User: The target is a RelE/ParE family toxin of a type II toxin-antitoxin system from Candidatus Amesbacteria, possibly just one domain of it: MWQTDFYTSTSGKSPVIEFIRDLQKIEKAKITNCIDLLTNHGPNLHEPHSKKLSGYKNLFELRTSGNSPIRLIYYQVGQKYIILHGFIKKTNKTPRKEIQTALNRIS

The starting binder is a nanobody, numbered sequentially along its chain: QVQLQESGGGLVQAGGSLRLSCAASGTTFALRDMGWYRQAPGKEREFVAAIDDRDTTYYADSVKGRFTISRDNAKNTVYLQMNSLKPEDTAVYYCAVLPALSYGPSSVLYWGQGTQVTVSS

This is the structural model for those sequences.
Amino acid sequence: MWQTDFYTSTSGKSPVIEFIRDLQKIEKAKITNCIDLLTNHGPNLHEPHSKKLSGYKNLFELRTSGNSPIRLIYYQVGQKYIILHGFIKKTNKTPRKEIQTALNRIS
Amino acid sequence: QVQLQESGGGLVQAGGSLRLSCAASGTTFALRDMGWYRQAPGKEREFVAAIDDRDTTYYADSVKGRFTISRDNAKNTVYLQMNSLKPEDTAVYYCAVLPALSYGPSSVLYWGQGTQVTVSS
Repeated sequence: MWQTDFYTSTSGKSPVIEFIRDLQKIEKAKITNCIDLLTNHGPNLHEPHSKKLSGYKNLFELRTSGNSPIRLIYYQVGQKYIILHGFIKKTNKTPRKEIQTALNRIS
Repeated sequence: QVQLQESGGGLVQAGGSLRLSCAASGTTFALRDMGWYRQAPGKEREFVAAIDDRDTTYYADSVKGRFTISRDNAKNTVYLQMNSLKPEDTAVYYCAVLPALSYGPSSVLYWGQGTQVTVSS
């Protein structure tokens, strides 16, 4: 059994939850379903839904397709996933700034 | 595996009140639209109330002013406060996870097991 949580700042806010809430309904439904797949399948979740980020230990990216594809960067600790950062895909490679934002949220 | 567990049903006299609860697991509750449906014996399952992820509420005409849906995202729980109950409210009540675009019963993503509400004369 896997558990999936969201990064929460010291003030109790989750920027990822707010990012997802602001998405168009179709894109929000797609990414919410991917989060549920992660929880249910854990390490058995592979491309096209999930991709390991090269050069980083235990850092991964959830992925949707379509007109405004969504990316969520998450990491694994034990039997648990923490979703750190979300963005709309604009390039084939994940921009370093998005990875850095996620890395700054690992505690 | 999304799981929805209803509680709070029972027998009550007409004019009385009940509060239903539904605890959700296996899904990101704060991001889901939630609803309540009911099914009386020999009838189709019908919409009762819904609450979206921003706490906007929607009600069937037959329950407006008597029922209140609410949610507590910290507890992954949706509630239905049922006041001024009538014998016509007798049904099995189901908690549901709703799609982002539709609240019709054929569009429900996940159903709970149901809880019986019986309103006596």

Where do they meet?

Advisor: The site is mainly a helical face of the target, from I17 to N40, with the strand residues T4 and F6 alongside. The nanobody's CDR1 lies across it, CDR2 sits near target R21, D22 and K28, and CDR3 reaches target K25. All structures and outcomes here are model predictions, so experiments might show something different.

User: Binder L101, in CDR3, only grazes target K25 and I26. What does L101→G do?

Advisor: The variant is predicted to bind better and becomes the reference, the best design so far. G101 keeps just a faint contact with target K25. The leucine contributes little, and glycine may let the loop settle more comfortably.

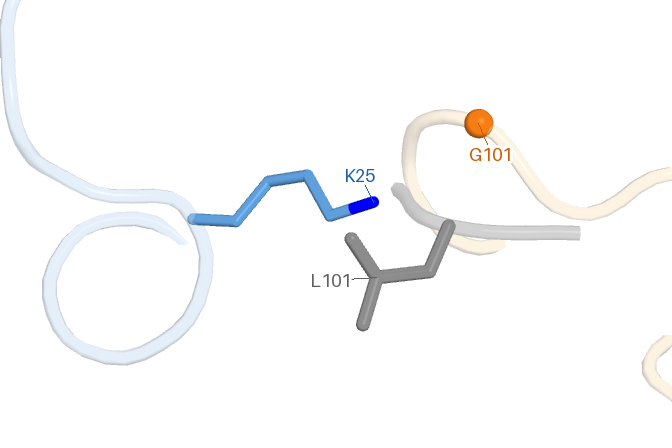
L101→G near target K25, with the old binder laid onto the new pose; the old side chain is gray, the new one orange and target residues blue. Throughout, dashed lines are the polar contacts of just the one model drawn; the discussion ignores those that don't recur across predictions.

User: In CDR2, R54 lies against target R21, hydrogen-bonds to its backbone and forms a salt bridge with target D22. What about R54→D?

Advisor: The modelled interface deteriorates sharply, and no reliable binding mode emerges. Aspartate probably fails to reach as far as arginine, and it brings negative charge toward an acidic partner.

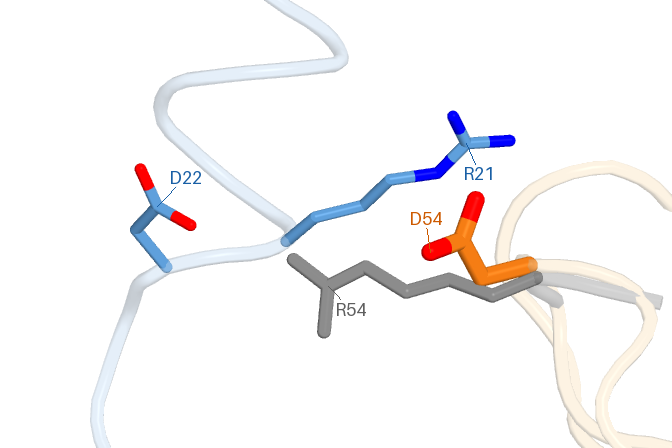
R54→D with target R21 and D22.

User: In CDR1, T27 and T28 both hydrogen-bond to target D36, and T28 also rests on target F6. How does T27→H + T28→I fare?

Advisor: It is predicted to bind worse, and its placement on the target is uncertain. Losing both threonine hydroxyls may weaken the hold on target D36, though the two effects cannot be separated.

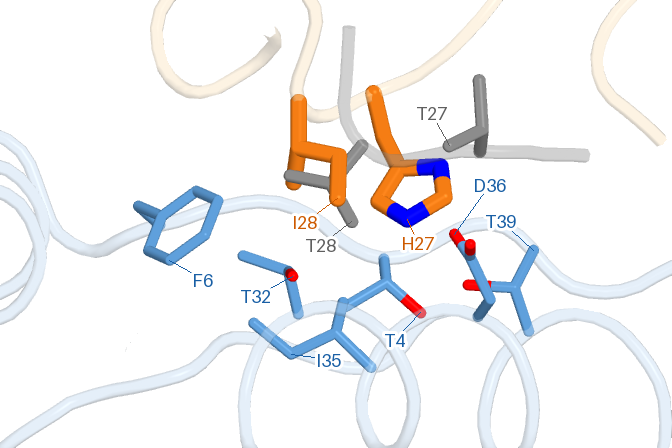
T27→H + T28→I with target residues including F6, D36 and T39.

User: A30, also in CDR1, makes a backbone hydrogen bond to target R21. And A30→I?

Advisor: This is computed to be favorable and is carried forward. I30 now leans on target I17, while the bond to R21 drops out. The likely gain is hydrophobic surface that alanine is too short to cover.

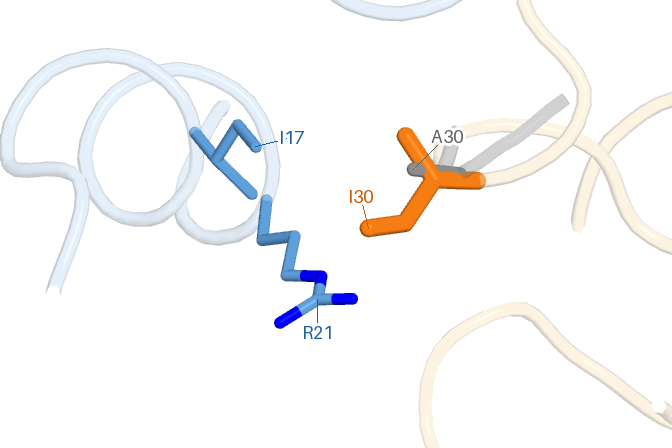
A30→I with target I17 and R21.

User: What happens with T27→K alone, replacing a hydrogen-bond partner of target D36?

Advisor: The modelled interface deteriorates. K27 forms a salt bridge with target D5 instead, and binder T28 loses its backbone bond to target D36. The new charge pair apparently does not repay the loosened attachment to the helix.

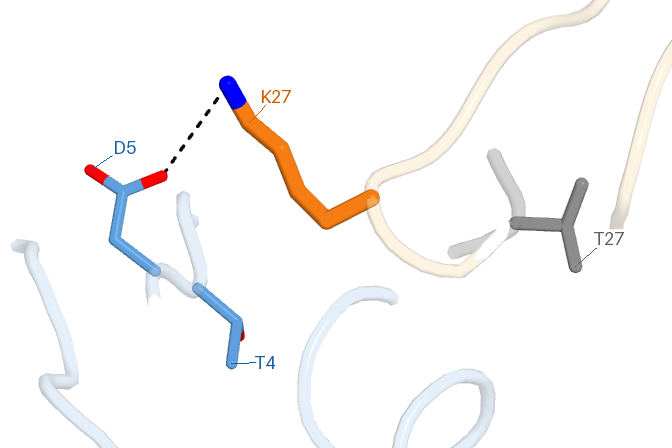
T27→K near target T4 and D5, with the old binder laid onto the new pose.

User: Binder T28 touches target F6 and D36, while binder R54 engages target R21 and D22. What about T28→P + R54→H?

Advisor: The pair is predicted to bind much worse. P28 nestles against target F6, T32 and I35 but has neither a hydroxyl nor a backbone NH to offer D36. H54 only brushes target R21 and K28, without the bridge to D22. Binder Y110 gains a bond to target D36, but the polar losses at either or both positions probably outweigh it.

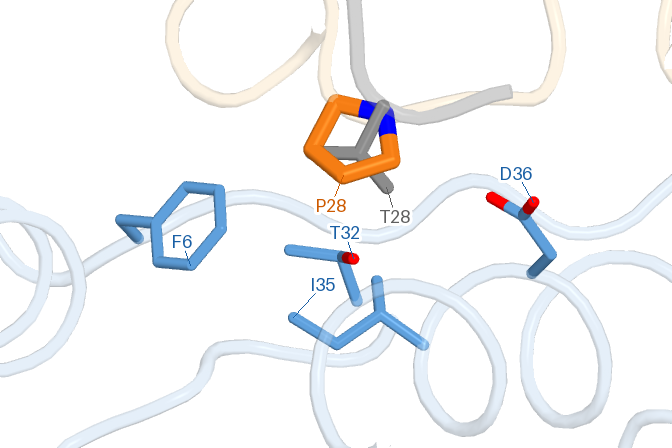
T28→P with target F6, T32, I35 and D36.

User: G26 in CDR1 skims target D36 and N40. What if it changes along with T28, the neighbor of target F6 and D36, in G26→T + T28→N?

Advisor: That is computed to be strongly unfavorable. T26 makes no lasting contact, and N28 retains only target F6. Binder T27 trades target D36 for the backbone of T4, and binder R32 loses contacts with target T32 and N33. This suggests a shifted loop, which either substitution could cause.

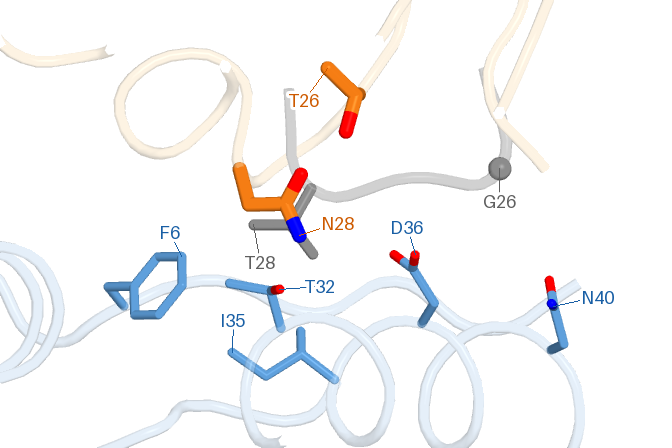
G26→T + T28→N with target residues including F6, D36 and N40.

User: L31 in CDR1 sits against target I20 and T32. What does L31→H give?

Advisor: Predicted binding is far worse, with no dependable pose. A polar, rigid imidazole is probably a poor match for this largely hydrophobic patch.

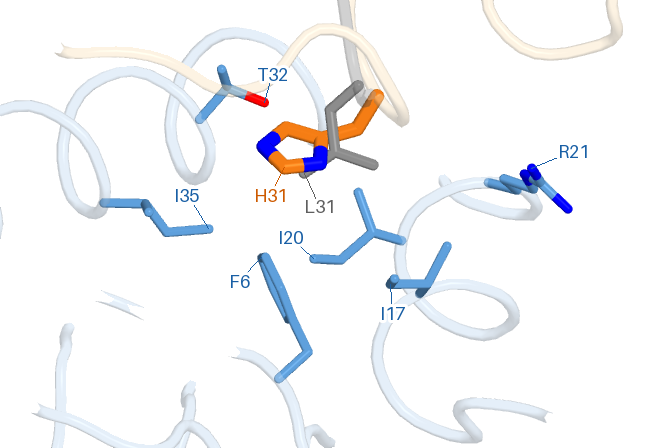
L31→H among target F6, I17, I20, T32 and I35.

User: M34 in CDR1 has no persistent target contact, and A100 in CDR3 rests against target K25. How about M34→L + A100→P?

Advisor: The modelled interface improves, and both substitutions join the reference. L34 stays clear of the target, while P100 touches target A29 as well as K25. Proline may add nonpolar contact and stiffen the loop, but an indirect contribution from L34 remains possible.

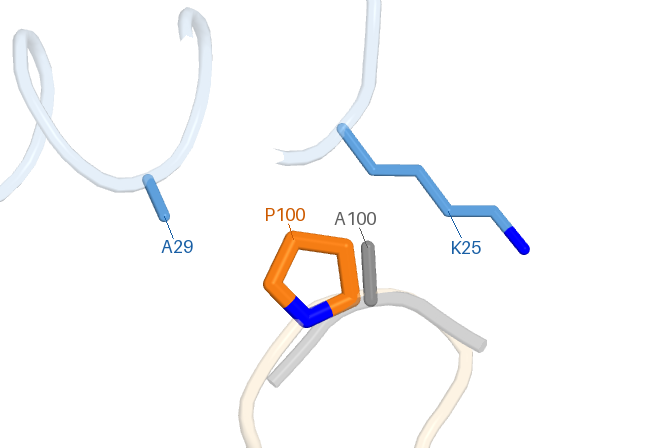
A100→P with target K25 and A29.

User: G104 in CDR3 makes no regular contact with the target. What about G104→L?

Advisor: It is predicted to bind worse. L104 does not engage the target either, so the contacts offer no explanation.

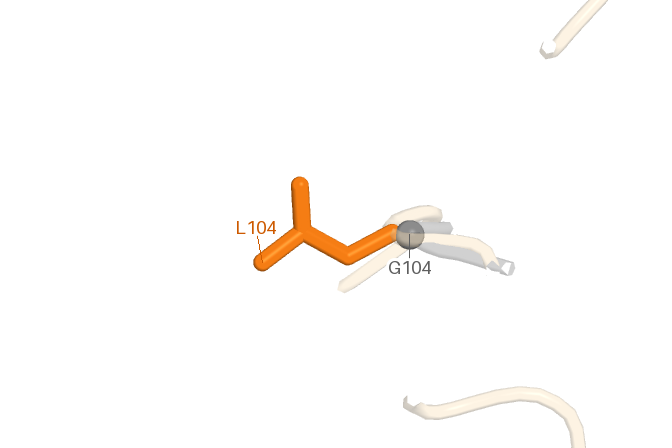
G104→L, with no target residue close enough to be drawn.

User: Binder G101 lightly touches target K25. What does the reversal G101→L do now?

Advisor: It is computed to be unfavorable. L101 does settle against target K25, so added contact alone is not enough. The loop may prefer the backbone freedom of glycine.

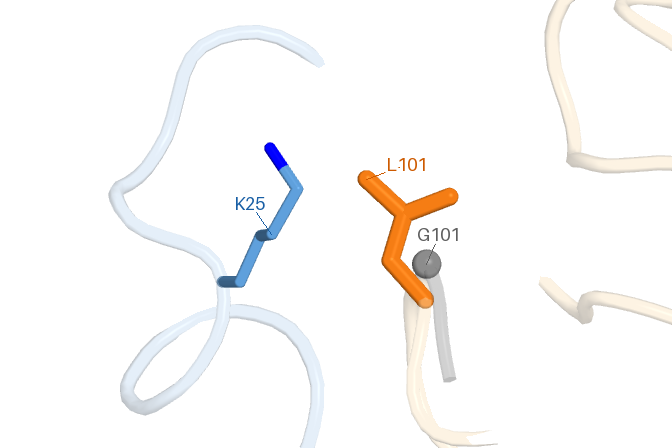
G101→L with target K25.

User: Back at binder L31, against target I20 and T32, what about L31→M?

Advisor: The modelled interface deteriorates. M31 reaches target F6, I17 and I20, and some hydrogen bonds appear elsewhere, but binder T28 loses its hold on target F6 and D36. Methionine is hydrophobic, yet its long, flexible chain may fit this patch less snugly.

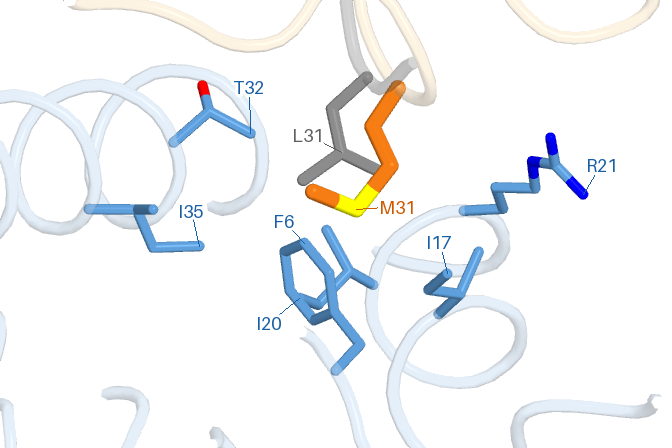
L31→M among target F6, I17, I20, T32 and I35.

User: Binder G26 grazes target D36 and N40, and binder G101 grazes target K25. How does G26→H + G101→Y do?

Advisor: This variant is predicted to bind worse. H26 makes only glancing contact with target M1, D36 and N40, and Y101 lies against target I26. Binder L31 exchanges target T32 for F6. Replacing either glycine could strain its loop.

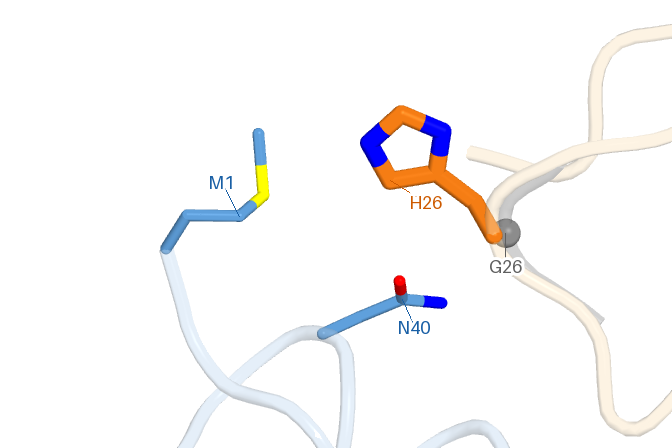
G26→H with target M1 and N40.

User: With the positively charged target K25 just touching binder G101, what about G101→D?

Advisor: The substitution is computed to be unfavorable. D101 forms no salt bridge or other stable contact, although the backbone of binder P100 gains a hydrogen bond to target K25. As with leucine, giving up glycine's flexibility may be the cost.

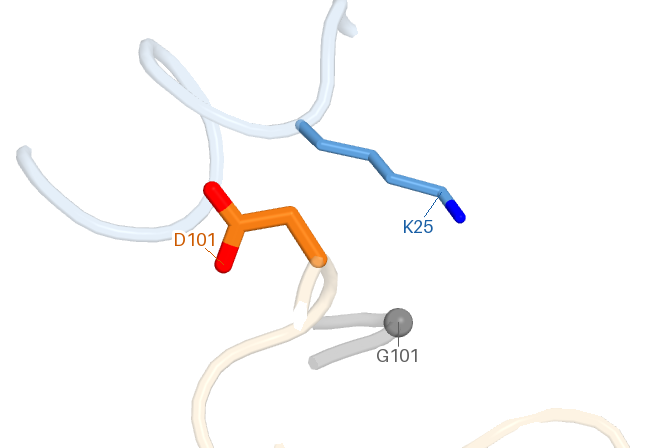
G101→D with target K25.

User: And L31→I, at the binder position resting on target I20 and T32?

Advisor: The modelled interface improves, making this the new reference. I31 keeps both partners and adds target F6, I17 and I35. Binder I30 regains the backbone bond to target R21, and binder R32 hydrogen-bonds to target T32, although binder T28 gives up its bonds to target D36. Branching close to the backbone seems to suit the shape of this patch.

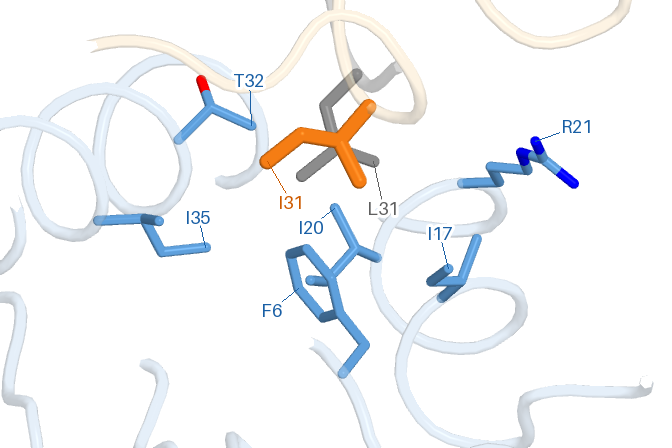
L31→I among target F6, I17, I20, T32 and I35.

User: P105 in CDR3 has no sustained contact with the target. What does P105→V change?

Advisor: Predicted binding is essentially unchanged, and the reference keeps proline. V105 also stays off the target, which probably explains the indifference.

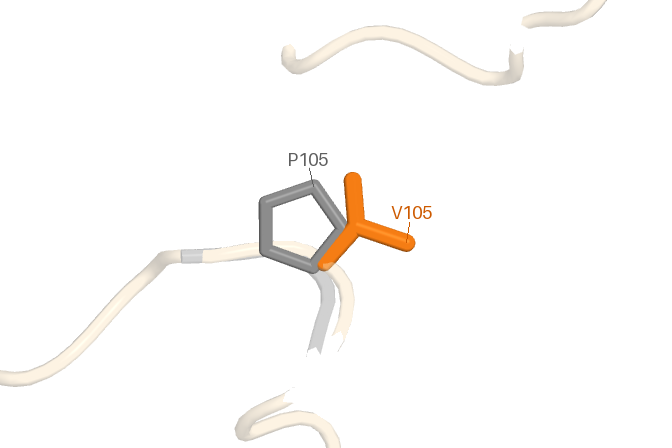
P105→V, with no target residue near enough to be drawn.

User: D53 in CDR2 forms a salt bridge with target K28, lies against target R21 and bonds to it through the backbone. What about D53→E?

Advisor: It is predicted to bind worse. E53 keeps the same interactions, so they do not account for the result. Perhaps the longer, more mobile side chain costs more to hold in place.

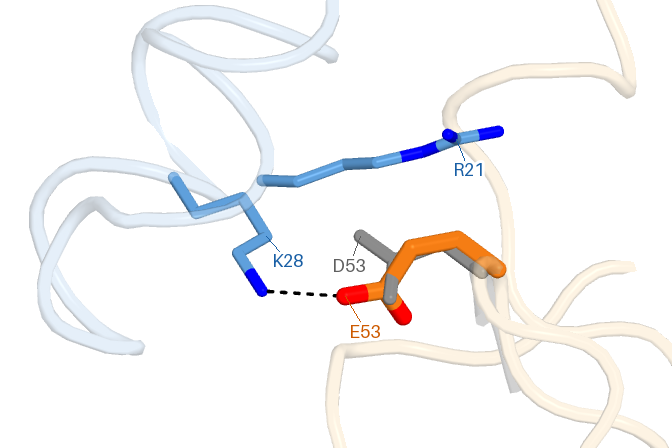
D53→E with target R21 and K28.

User: Binder I31 contacts target F6, I17, I20, T32 and I35. How does I31→F compare?

Advisor: The modelled interface deteriorates markedly. F31 reaches target R21 and K28 but loses I35. Hydrogen bonds from binder I30 to target R21 and from binder R32 to target T32 also disappear. The ring is probably too bulky and displaces its neighbors.

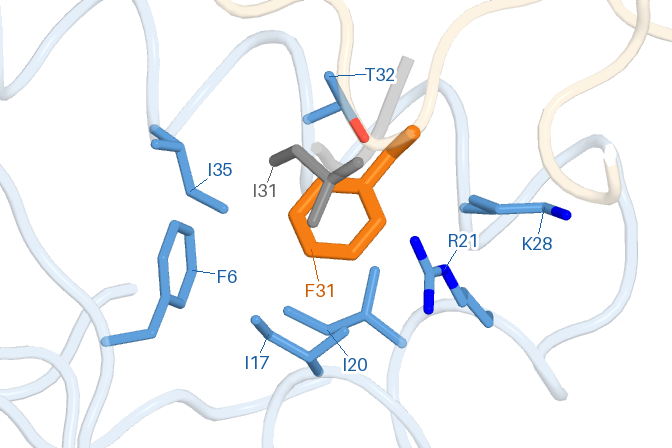
I31→F with target residues including F6, I20, R21, K28 and I35.

User: Binder T28 now only skims target T4, F6 and D36. What about T28→E?

Advisor: The change is computed to be about neutral and is not kept. E28 rests against target F6. With the threonine's bonds to target D36 already gone, there may be little left to lose.

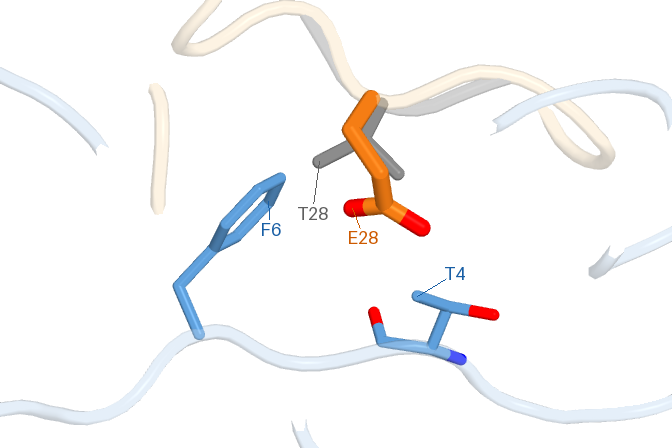
T28→E with target T4 and F6.

User: Which design is best overall?

Advisor: The one carrying A30→I + L31→I + M34→L + A100→P + L101→G: QVQLQESGGGLVQAGGSLRLSCAASGTTFIIRDLGWYRQAPGKEREFVAAIDDRDTTYYADSVKGRFTISRDNAKNTVYLQMNSLKPEDTAVYYCAVLPPGSYGPSSVLYWGQGTQVTVSS

It is predicted to bind far better than the start, with a confidently modelled interface.

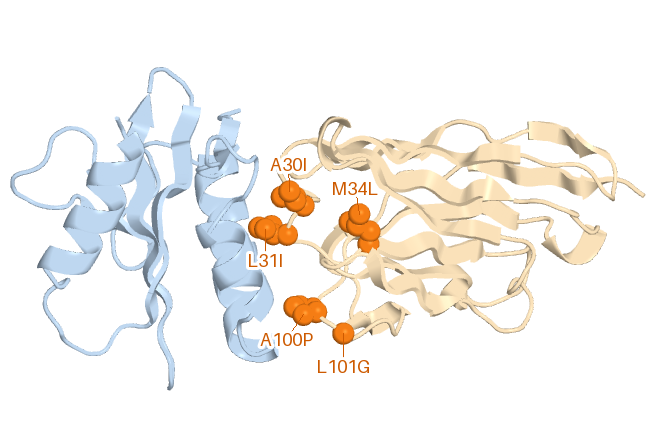
The final complex, with the target pale blue, the binder pale orange and side chains that differ from the start as orange spheres.

User: So what does this target want from a binder?

Advisor: The predictions favor branched aliphatic side chains on the target's hydrophobic patch of F6, I17, I20 and I35. Isoleucine serves at binder positions 30 and 31, and shape matters at 31, where methionine does worse than leucine and rings fare especially poorly.

Around that patch, they favor keeping the polar partners. Binder T27, R32 and Y110 engage target D36, with R32 also bonding to target T32 and N33. Binder D53 pairs with target K28, and binder R54 with target E18 and D22. Lysine at binder position 27, glutamate at 53 and aspartate at 54 are all disfavored.

In CDR3, the favored design sets P100, introduced together with L34, against target K25, K28 and A29, and follows it with glycine at 101. The predictions argue against adding bulk at 101 or 104 and, less certainly, against replacing binder G26, whose backbone bonds to target N40.